# A nanobody interface on a Bradyrhizobium NTF2 family protein

The target is a nuclear transport factor 2 (NTF2) family protein from Bradyrhizobium, possibly a single domain of the full protein.

Target sequence: MSFDPMAAAVDWLDAYRAGDIEAVLGMYADDAVIYCECGGTKTLTGRAALRAYWVDRLKSSPAFELDDLQLSRNEPVISYFTSSGLVKAVLVFNAAGQIRALSCGPVK

The site spans a loop from P62 to E65, the strand and loop residues from F81 to L86, and R17 on a helix. The binder is a 115-residue nanobody, numbered sequentially along its chain and not by an antibody scheme.

Starting binder sequence: QVQLVESGGGLVQAGGSLRLSCAASGFTSPIRVMAWYRQAPGKEREWVAAILVKTDETKYADSVKGRFTISRDNAKNTVYLQMNSLKPEDTAVYYCYVFDDDDYWGQGTQVTVSA

All structures here are computed, as is every verdict on whether a change strengthens, weakens or preserves binding; nothing is measured. Each variant is made from the best design so far, called the reference, and compared with it. Changes always refer to binder residues.

## Contacts from CDR2 and CDR3

The variant combining L52→N and E57→A in CDR2 with F99→L in CDR3 is a far poorer predicted binder. In the reference, L52 rests against target F64, E65 and F81, E57 forms a salt bridge with target R17, and F99 lies on target G85 and L86. The variant has no reliable pose. It gives up hydrophobic surface and a charge pair together, so the loss cannot be assigned to one change.

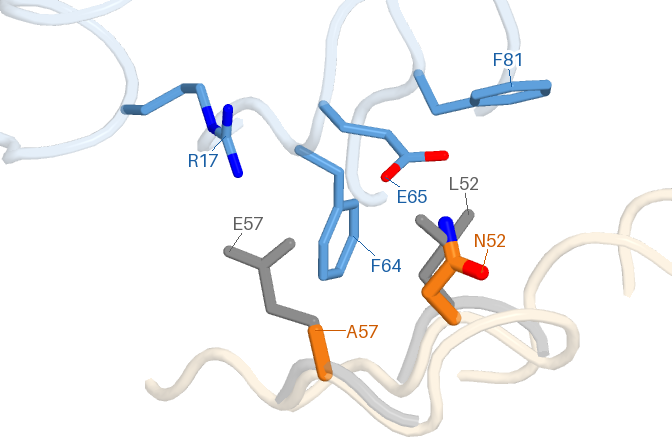
L52→N and E57→A are laid onto the reference pose by target R17, F64, E65 and F81, with old side chains gray, new ones orange and target residues blue. Here and below, any dashes link polar atoms that lie close in one sampled model; only those that persist from model to model count as bonds in the text.

Together, I51→M, Y97→N and F99→L are predicted to impair binding severely. Binder I51 only grazes target F64, but Y97 hydrogen-bonds to the target backbone at S84 and G85. Both CDR3 rings are removed, which may be why the model cannot place this variant with confidence.

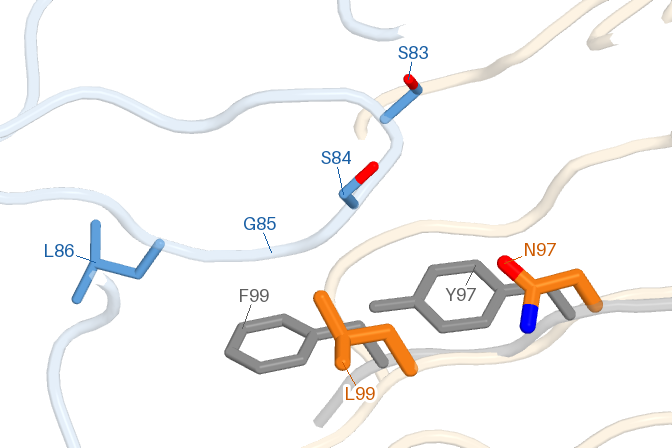
F99→L and Y97→N are shown with target S83, S84, G85 and L86.

A CDR3 variant with F99→Y, D101→I and D103→K is predicted to improve binding. Tyrosine keeps the ring on target G85 and L86 while adding a hydroxyl. Position 101 makes no steady contact before or after, and position 103 just brushes target S84 in both. Losing two negative charges might help, but the contacts do not explain the gain. All three changes pass into the new reference.

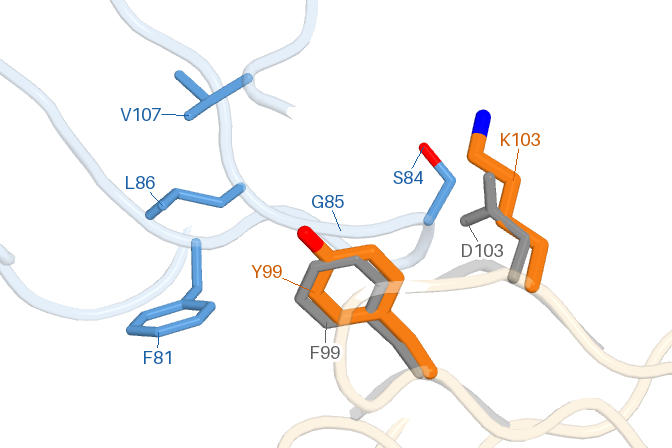
F99→Y and D103→K appear alongside target F81, S84, G85 and L86.

## CDR1 and the neighboring loops

V33→I, in CDR1, leaves predicted binding about the same. Valine sits against target S83, whereas the longer isoleucine meets target F64 and F81. The position seems to accept either branched hydrophobic residue, trading one contact for others. The reference keeps valine.

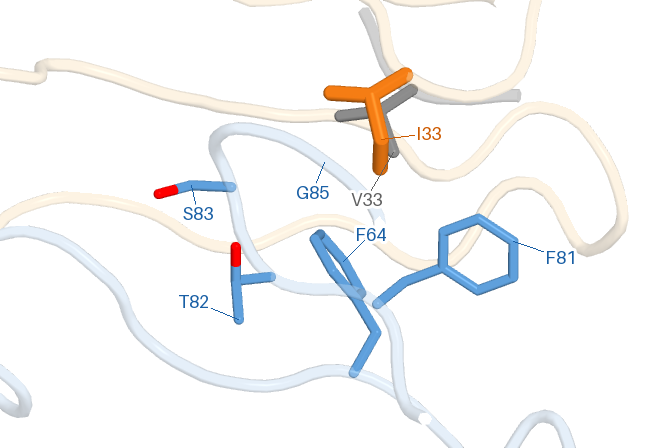
V33→I is shown among target F64, F81 and S83.

With T55→P, T58→K and Y99→L, the nanobody is a much poorer predicted binder. The two threonines are at the fringe, hardly reaching target E65 and F64 respectively, while Y99 covers target G85 and L86. No trustworthy pose emerges. Leucine lacks the flat face of a ring, though proline could also distort CDR2.

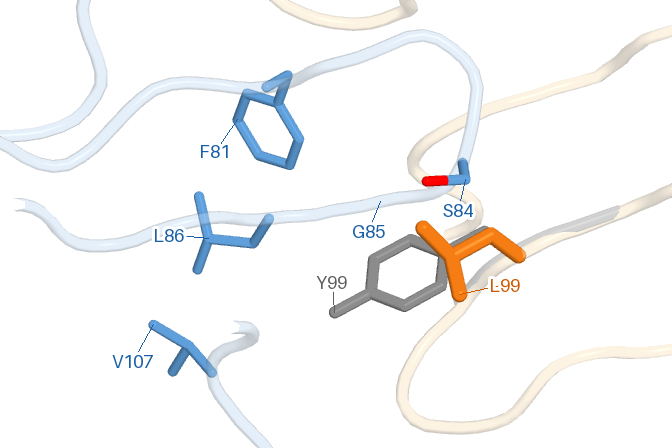
Y99→L is overlaid on the reference pose near target S84, G85 and L86.

The set E57→Y, Y97→T and Y99→H is predicted to impair binding greatly, leaving the placement uncertain. Tyrosine at 57 cannot form the salt bridge to target R17, threonine at 97 is probably too short to replace the hydrogen bond to the target's S84 backbone, and histidine offers target L86 a smaller, more polar ring. Any of these could contribute.

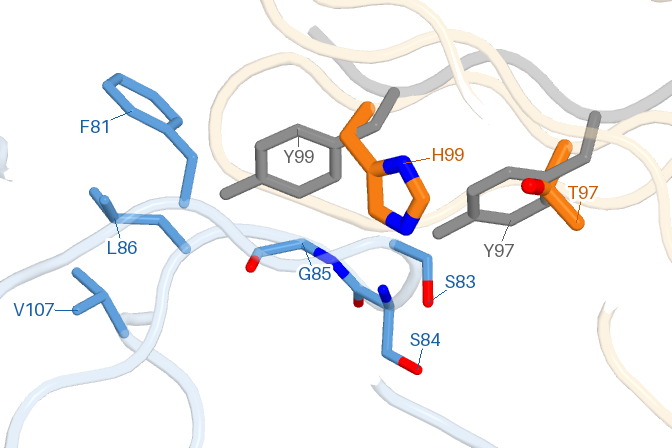
Y99→H and Y97→T are drawn with target S84, G85 and L86.

Combining R32→W, E57→Q and T58→L gives a far poorer predicted binder with no dependable pose. Binder R32 lies against target F81, where a rigid tryptophan may not fit. Glutamine keeps the shape of E57 but loses the charge that pairs with target R17, while T58 has little contact to lose. These effects are not separated.

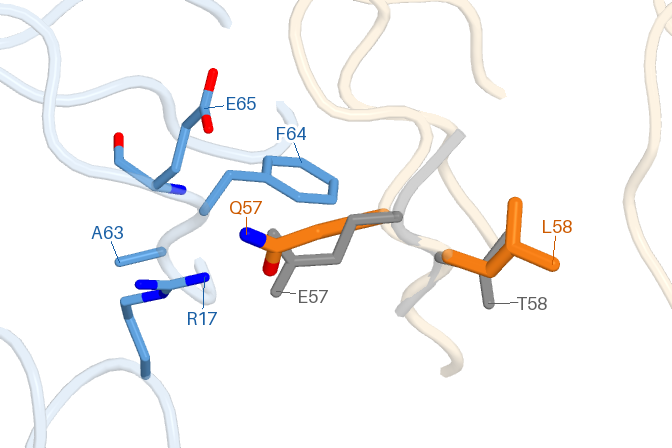
E57→Q and T58→L are placed on the reference pose beside target R17, F64 and E65.

## CDR2 and the surface around target F64

L52→R alone is predicted to improve binding greatly. Arginine retains leucine's contacts with target F64, E65 and F81 and adds a salt bridge to E65. It appears to suit this mixed surface because its long stem can lie against the rings while its positive tip meets the acid. Binder E57 now also sits close to the like-charged E65, evidently a tolerable cost. This variant becomes the reference.

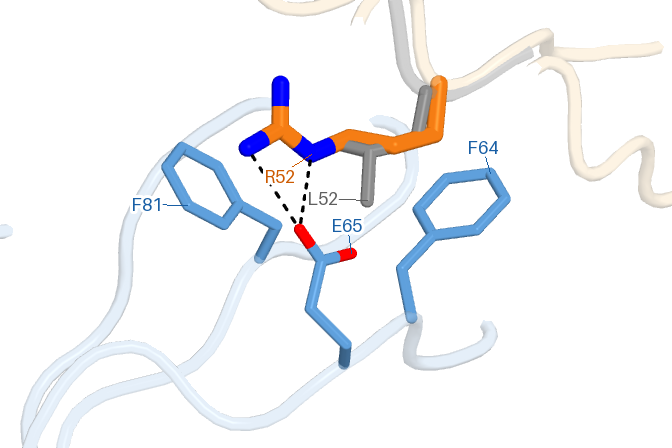
L52→R is shown with target F64, E65 and F81.

The charge reversal E57→R makes a much poorer predicted binder. Glutamate pairs with target R17 and leans on F64. With arginine, the nanobody adopts a different pose, in which R57 forms a salt bridge and a backbone hydrogen bond with target D67. Repulsion from R17 is a plausible cause, and the new charge pair does not compensate.

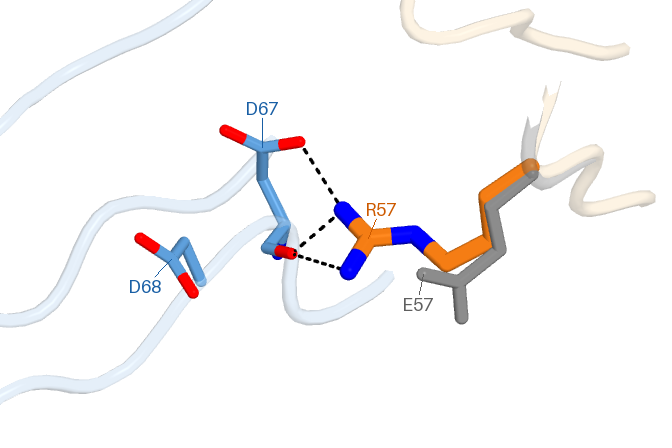
E57→R is shown near target D67 and D68, with the reference binder laid onto the new pose.

V33→I, A35→V and R52→N together are predicted to impair binding sharply, and the pose cannot be trusted. Binder V33 contacts target S83, and A35 only skims it. Since V33→I alone was neutral in the earlier reference, suspicion falls on the extra bulk at 35 and on asparagine at 52, which cannot form the salt bridge to target E65.

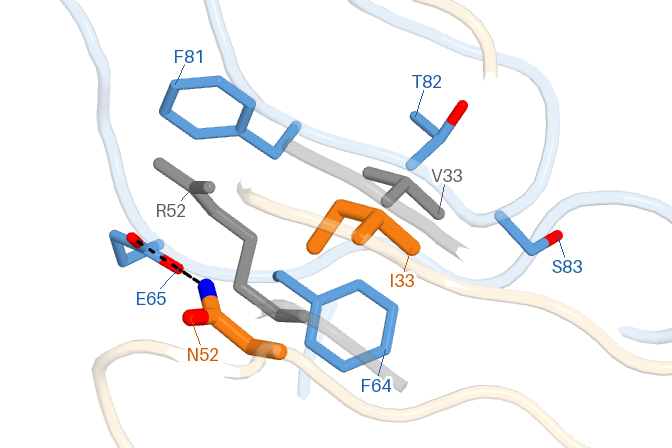
R52→N and V33→I appear with target F64, E65, F81 and S83.

A50→V gives a far poorer predicted binder. Both residues contact target F64 and S83, so the contact partners do not explain the loss. The likely reason is space: alanine may already fill this gap, leaving no room for a branched side chain.

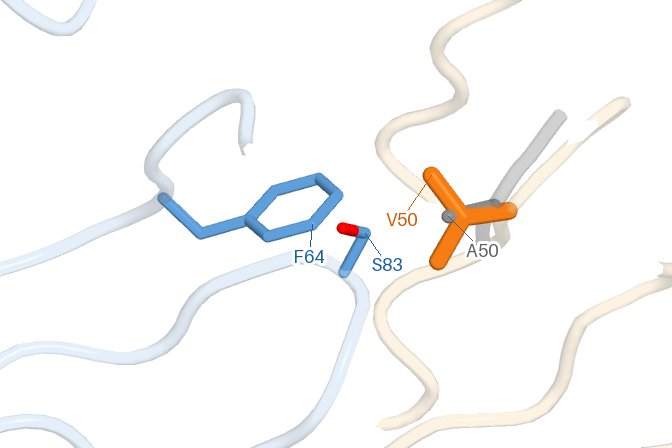
A50→V is drawn beside target F64 and S83.

A large impairment of binding is predicted for R52→E with T55→I and E57→M. No convincing pose is found. Judging from the reference, glutamate at 52 would face the like charge of target E65, and methionine at 57 would leave target R17 without its partner. Both salt bridges go at once, obscuring any effect at the peripheral T55.

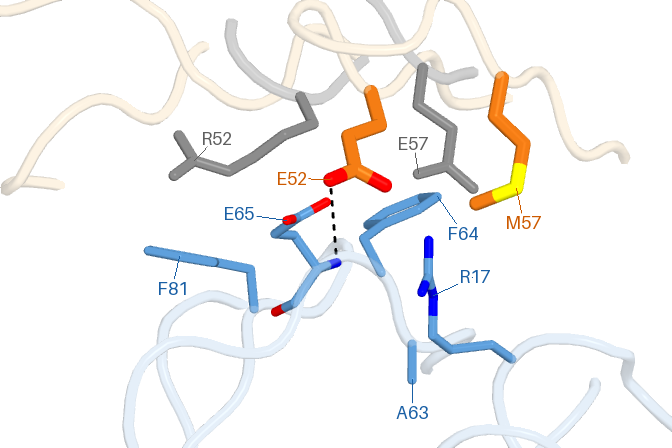
R52→E and E57→M are shown with target R17, F64, E65 and F81.

K59→S is predicted to impair binding. Lysine stretches across target P62 and F64 and hydrogen-bonds to the backbone of R17. Serine retains only the F64 contact. It can form hydrogen bonds too, but apparently lacks the reach needed here.

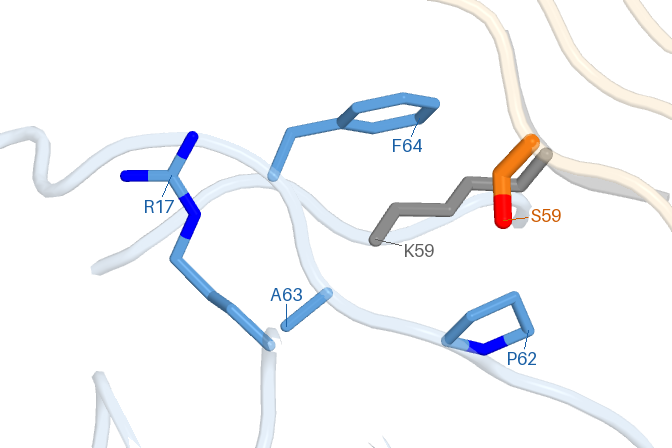
K59→S is shown among target R17, P62, A63 and F64.

## CDR2 and CDR3 across the site

The variant carrying K54→T, T58→F and Y97→V is a much poorer predicted binder, without a settled pose. In the current reference, K54 and T58 make only glancing contact with target E65 and F64 respectively. Y97 rests on target S84 and hydrogen-bonds to its backbone, a bond that valine's side chain cannot make. That is the clearest loss, although the CDR2 changes may share the blame.

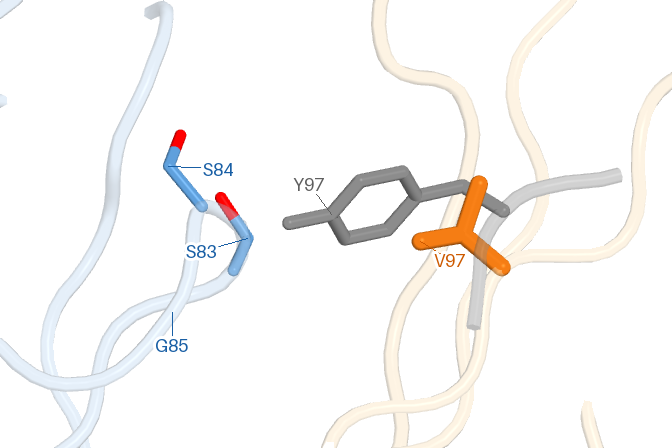
Y97→V is drawn with target S83, S84 and G85.

E57→W, Y99→M and K103→T are jointly predicted to impair binding heavily, and the model cannot position the nanobody reliably. Tryptophan removes the charge facing target R17, and methionine replaces the ring on target G85 and L86 with a flexible chain. Binder K103 scarcely meets target S84 and P106, so it seems the least likely source of the loss.

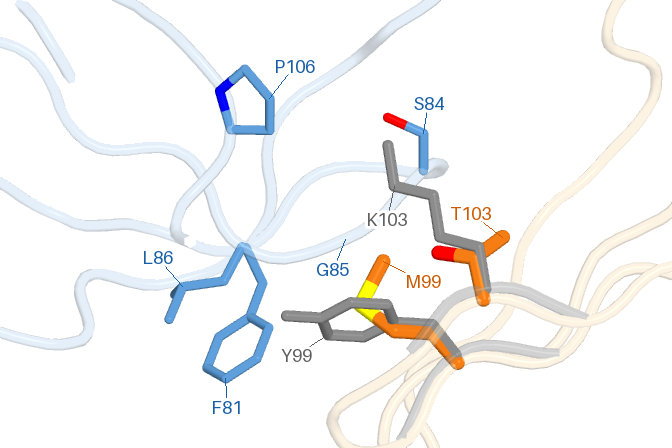
Y99→M and K103→T are overlaid on the reference pose by target S84, G85, L86 and P106.

Predicted binding is essentially unchanged by I51→V. Either side chain makes only marginal contact with target F64, so trimming a methyl group probably matters little to the interface. Isoleucine stays in the reference.

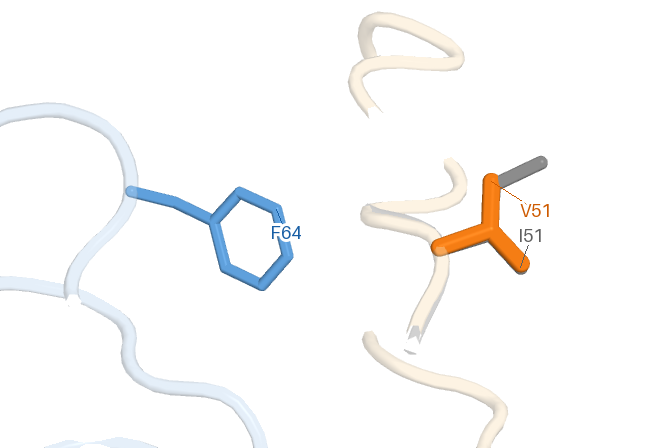
I51→V is shown near target F64.

With E57→Y, T58→N and Y99→V, the result is a far poorer predicted binder. The nanobody takes a different pose, where none of the new residues holds a steady target contact. Removing both the salt bridge to target R17 and the ring on target G85 and L86 may leave too little to maintain the original orientation.

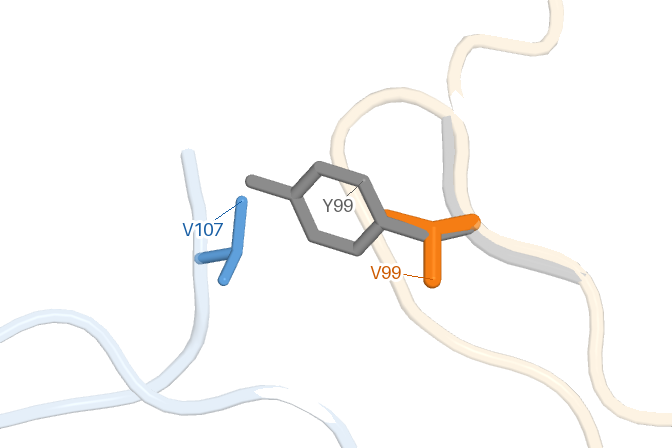
Y99→V is shown near target V107, with the reference binder laid onto the new pose.

K59→F is predicted to impair binding severely, with no credible pose. A ring might seem a good match for target P62 and F64, but it cannot supply lysine's hydrogen bond to the R17 backbone. Serine also loses that bond and costs less, suggesting that phenylalanine's rigid bulk adds a further problem.

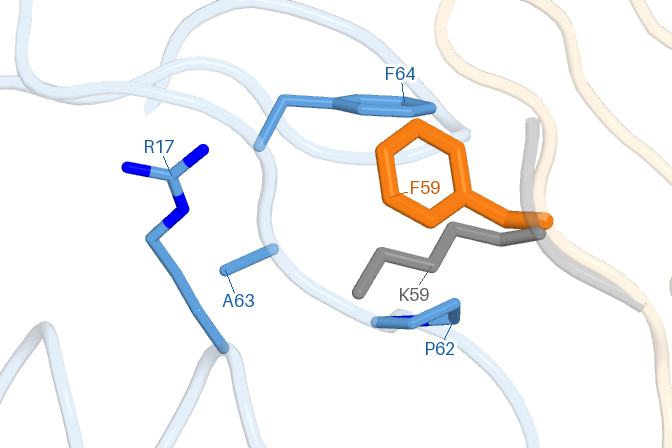
K59→F is placed on the reference pose among target R17, P62, A63 and F64.

A50→L yields a much poorer predicted binder. Alanine's contacts with target F64 and S83 give way to an unresolved pose. Taken with the valine result, this suggests a space too tight for larger hydrophobic side chains.

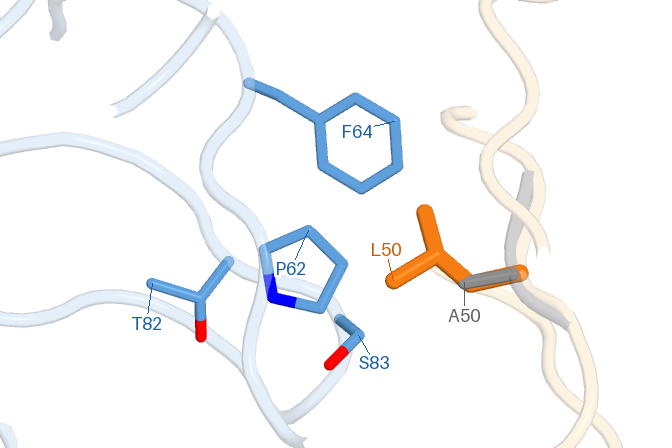
A50→L is laid onto the reference pose by target P62, F64, T82 and S83.

## The resulting complex

The best design overall carries L52→R, F99→Y, D101→I and D103→K. It is a far better predicted binder than the starting nanobody, and its interface is modelled with confidence.

Final binder sequence: QVQLVESGGGLVQAGGSLRLSCAASGFTSPIRVMAWYRQAPGKEREWVAAIRVKTDETKYADSVKGRFTISRDNAKNTVYLQMNSLKPEDTAVYYCYVYDIDKYWGQGTQVTVSA

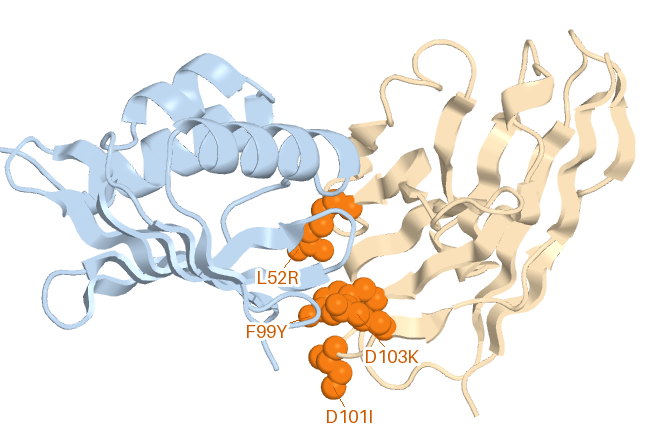
The whole final complex is shown with the target pale blue, the binder pale orange and side chains that differ from the start as orange spheres.

## What this target wants from a binder

The predictions favor a CDR2 that lies against target F64 while matching the polar groups around it. That means arginine at binder position 52 for target E65, glutamate at 57 for target R17, and a long hydrogen-bond donor such as lysine at 59 for the R17 backbone. Position 50 does best staying as small as alanine.

In CDR3, the predictions favor tyrosine at 97, bonded to the target's S84 backbone, and a tyrosine or phenylalanine ring at 99 over target G85 and L86. This evidence is less direct, because these positions change only alongside others. Binder R32 on target F81, V33 on S83 and the framework's W47 on S60, P62 and S83 complete the modelled interface. Positions 33 and 51 accept either valine or isoleucine.

The changes to avoid, on these predictions, are added bulk at 50, a positive charge at 57, and a short or aromatic side chain at 59. Combinations that remove the CDR3 rings or the CDR2 salt bridges are also consistently disfavored.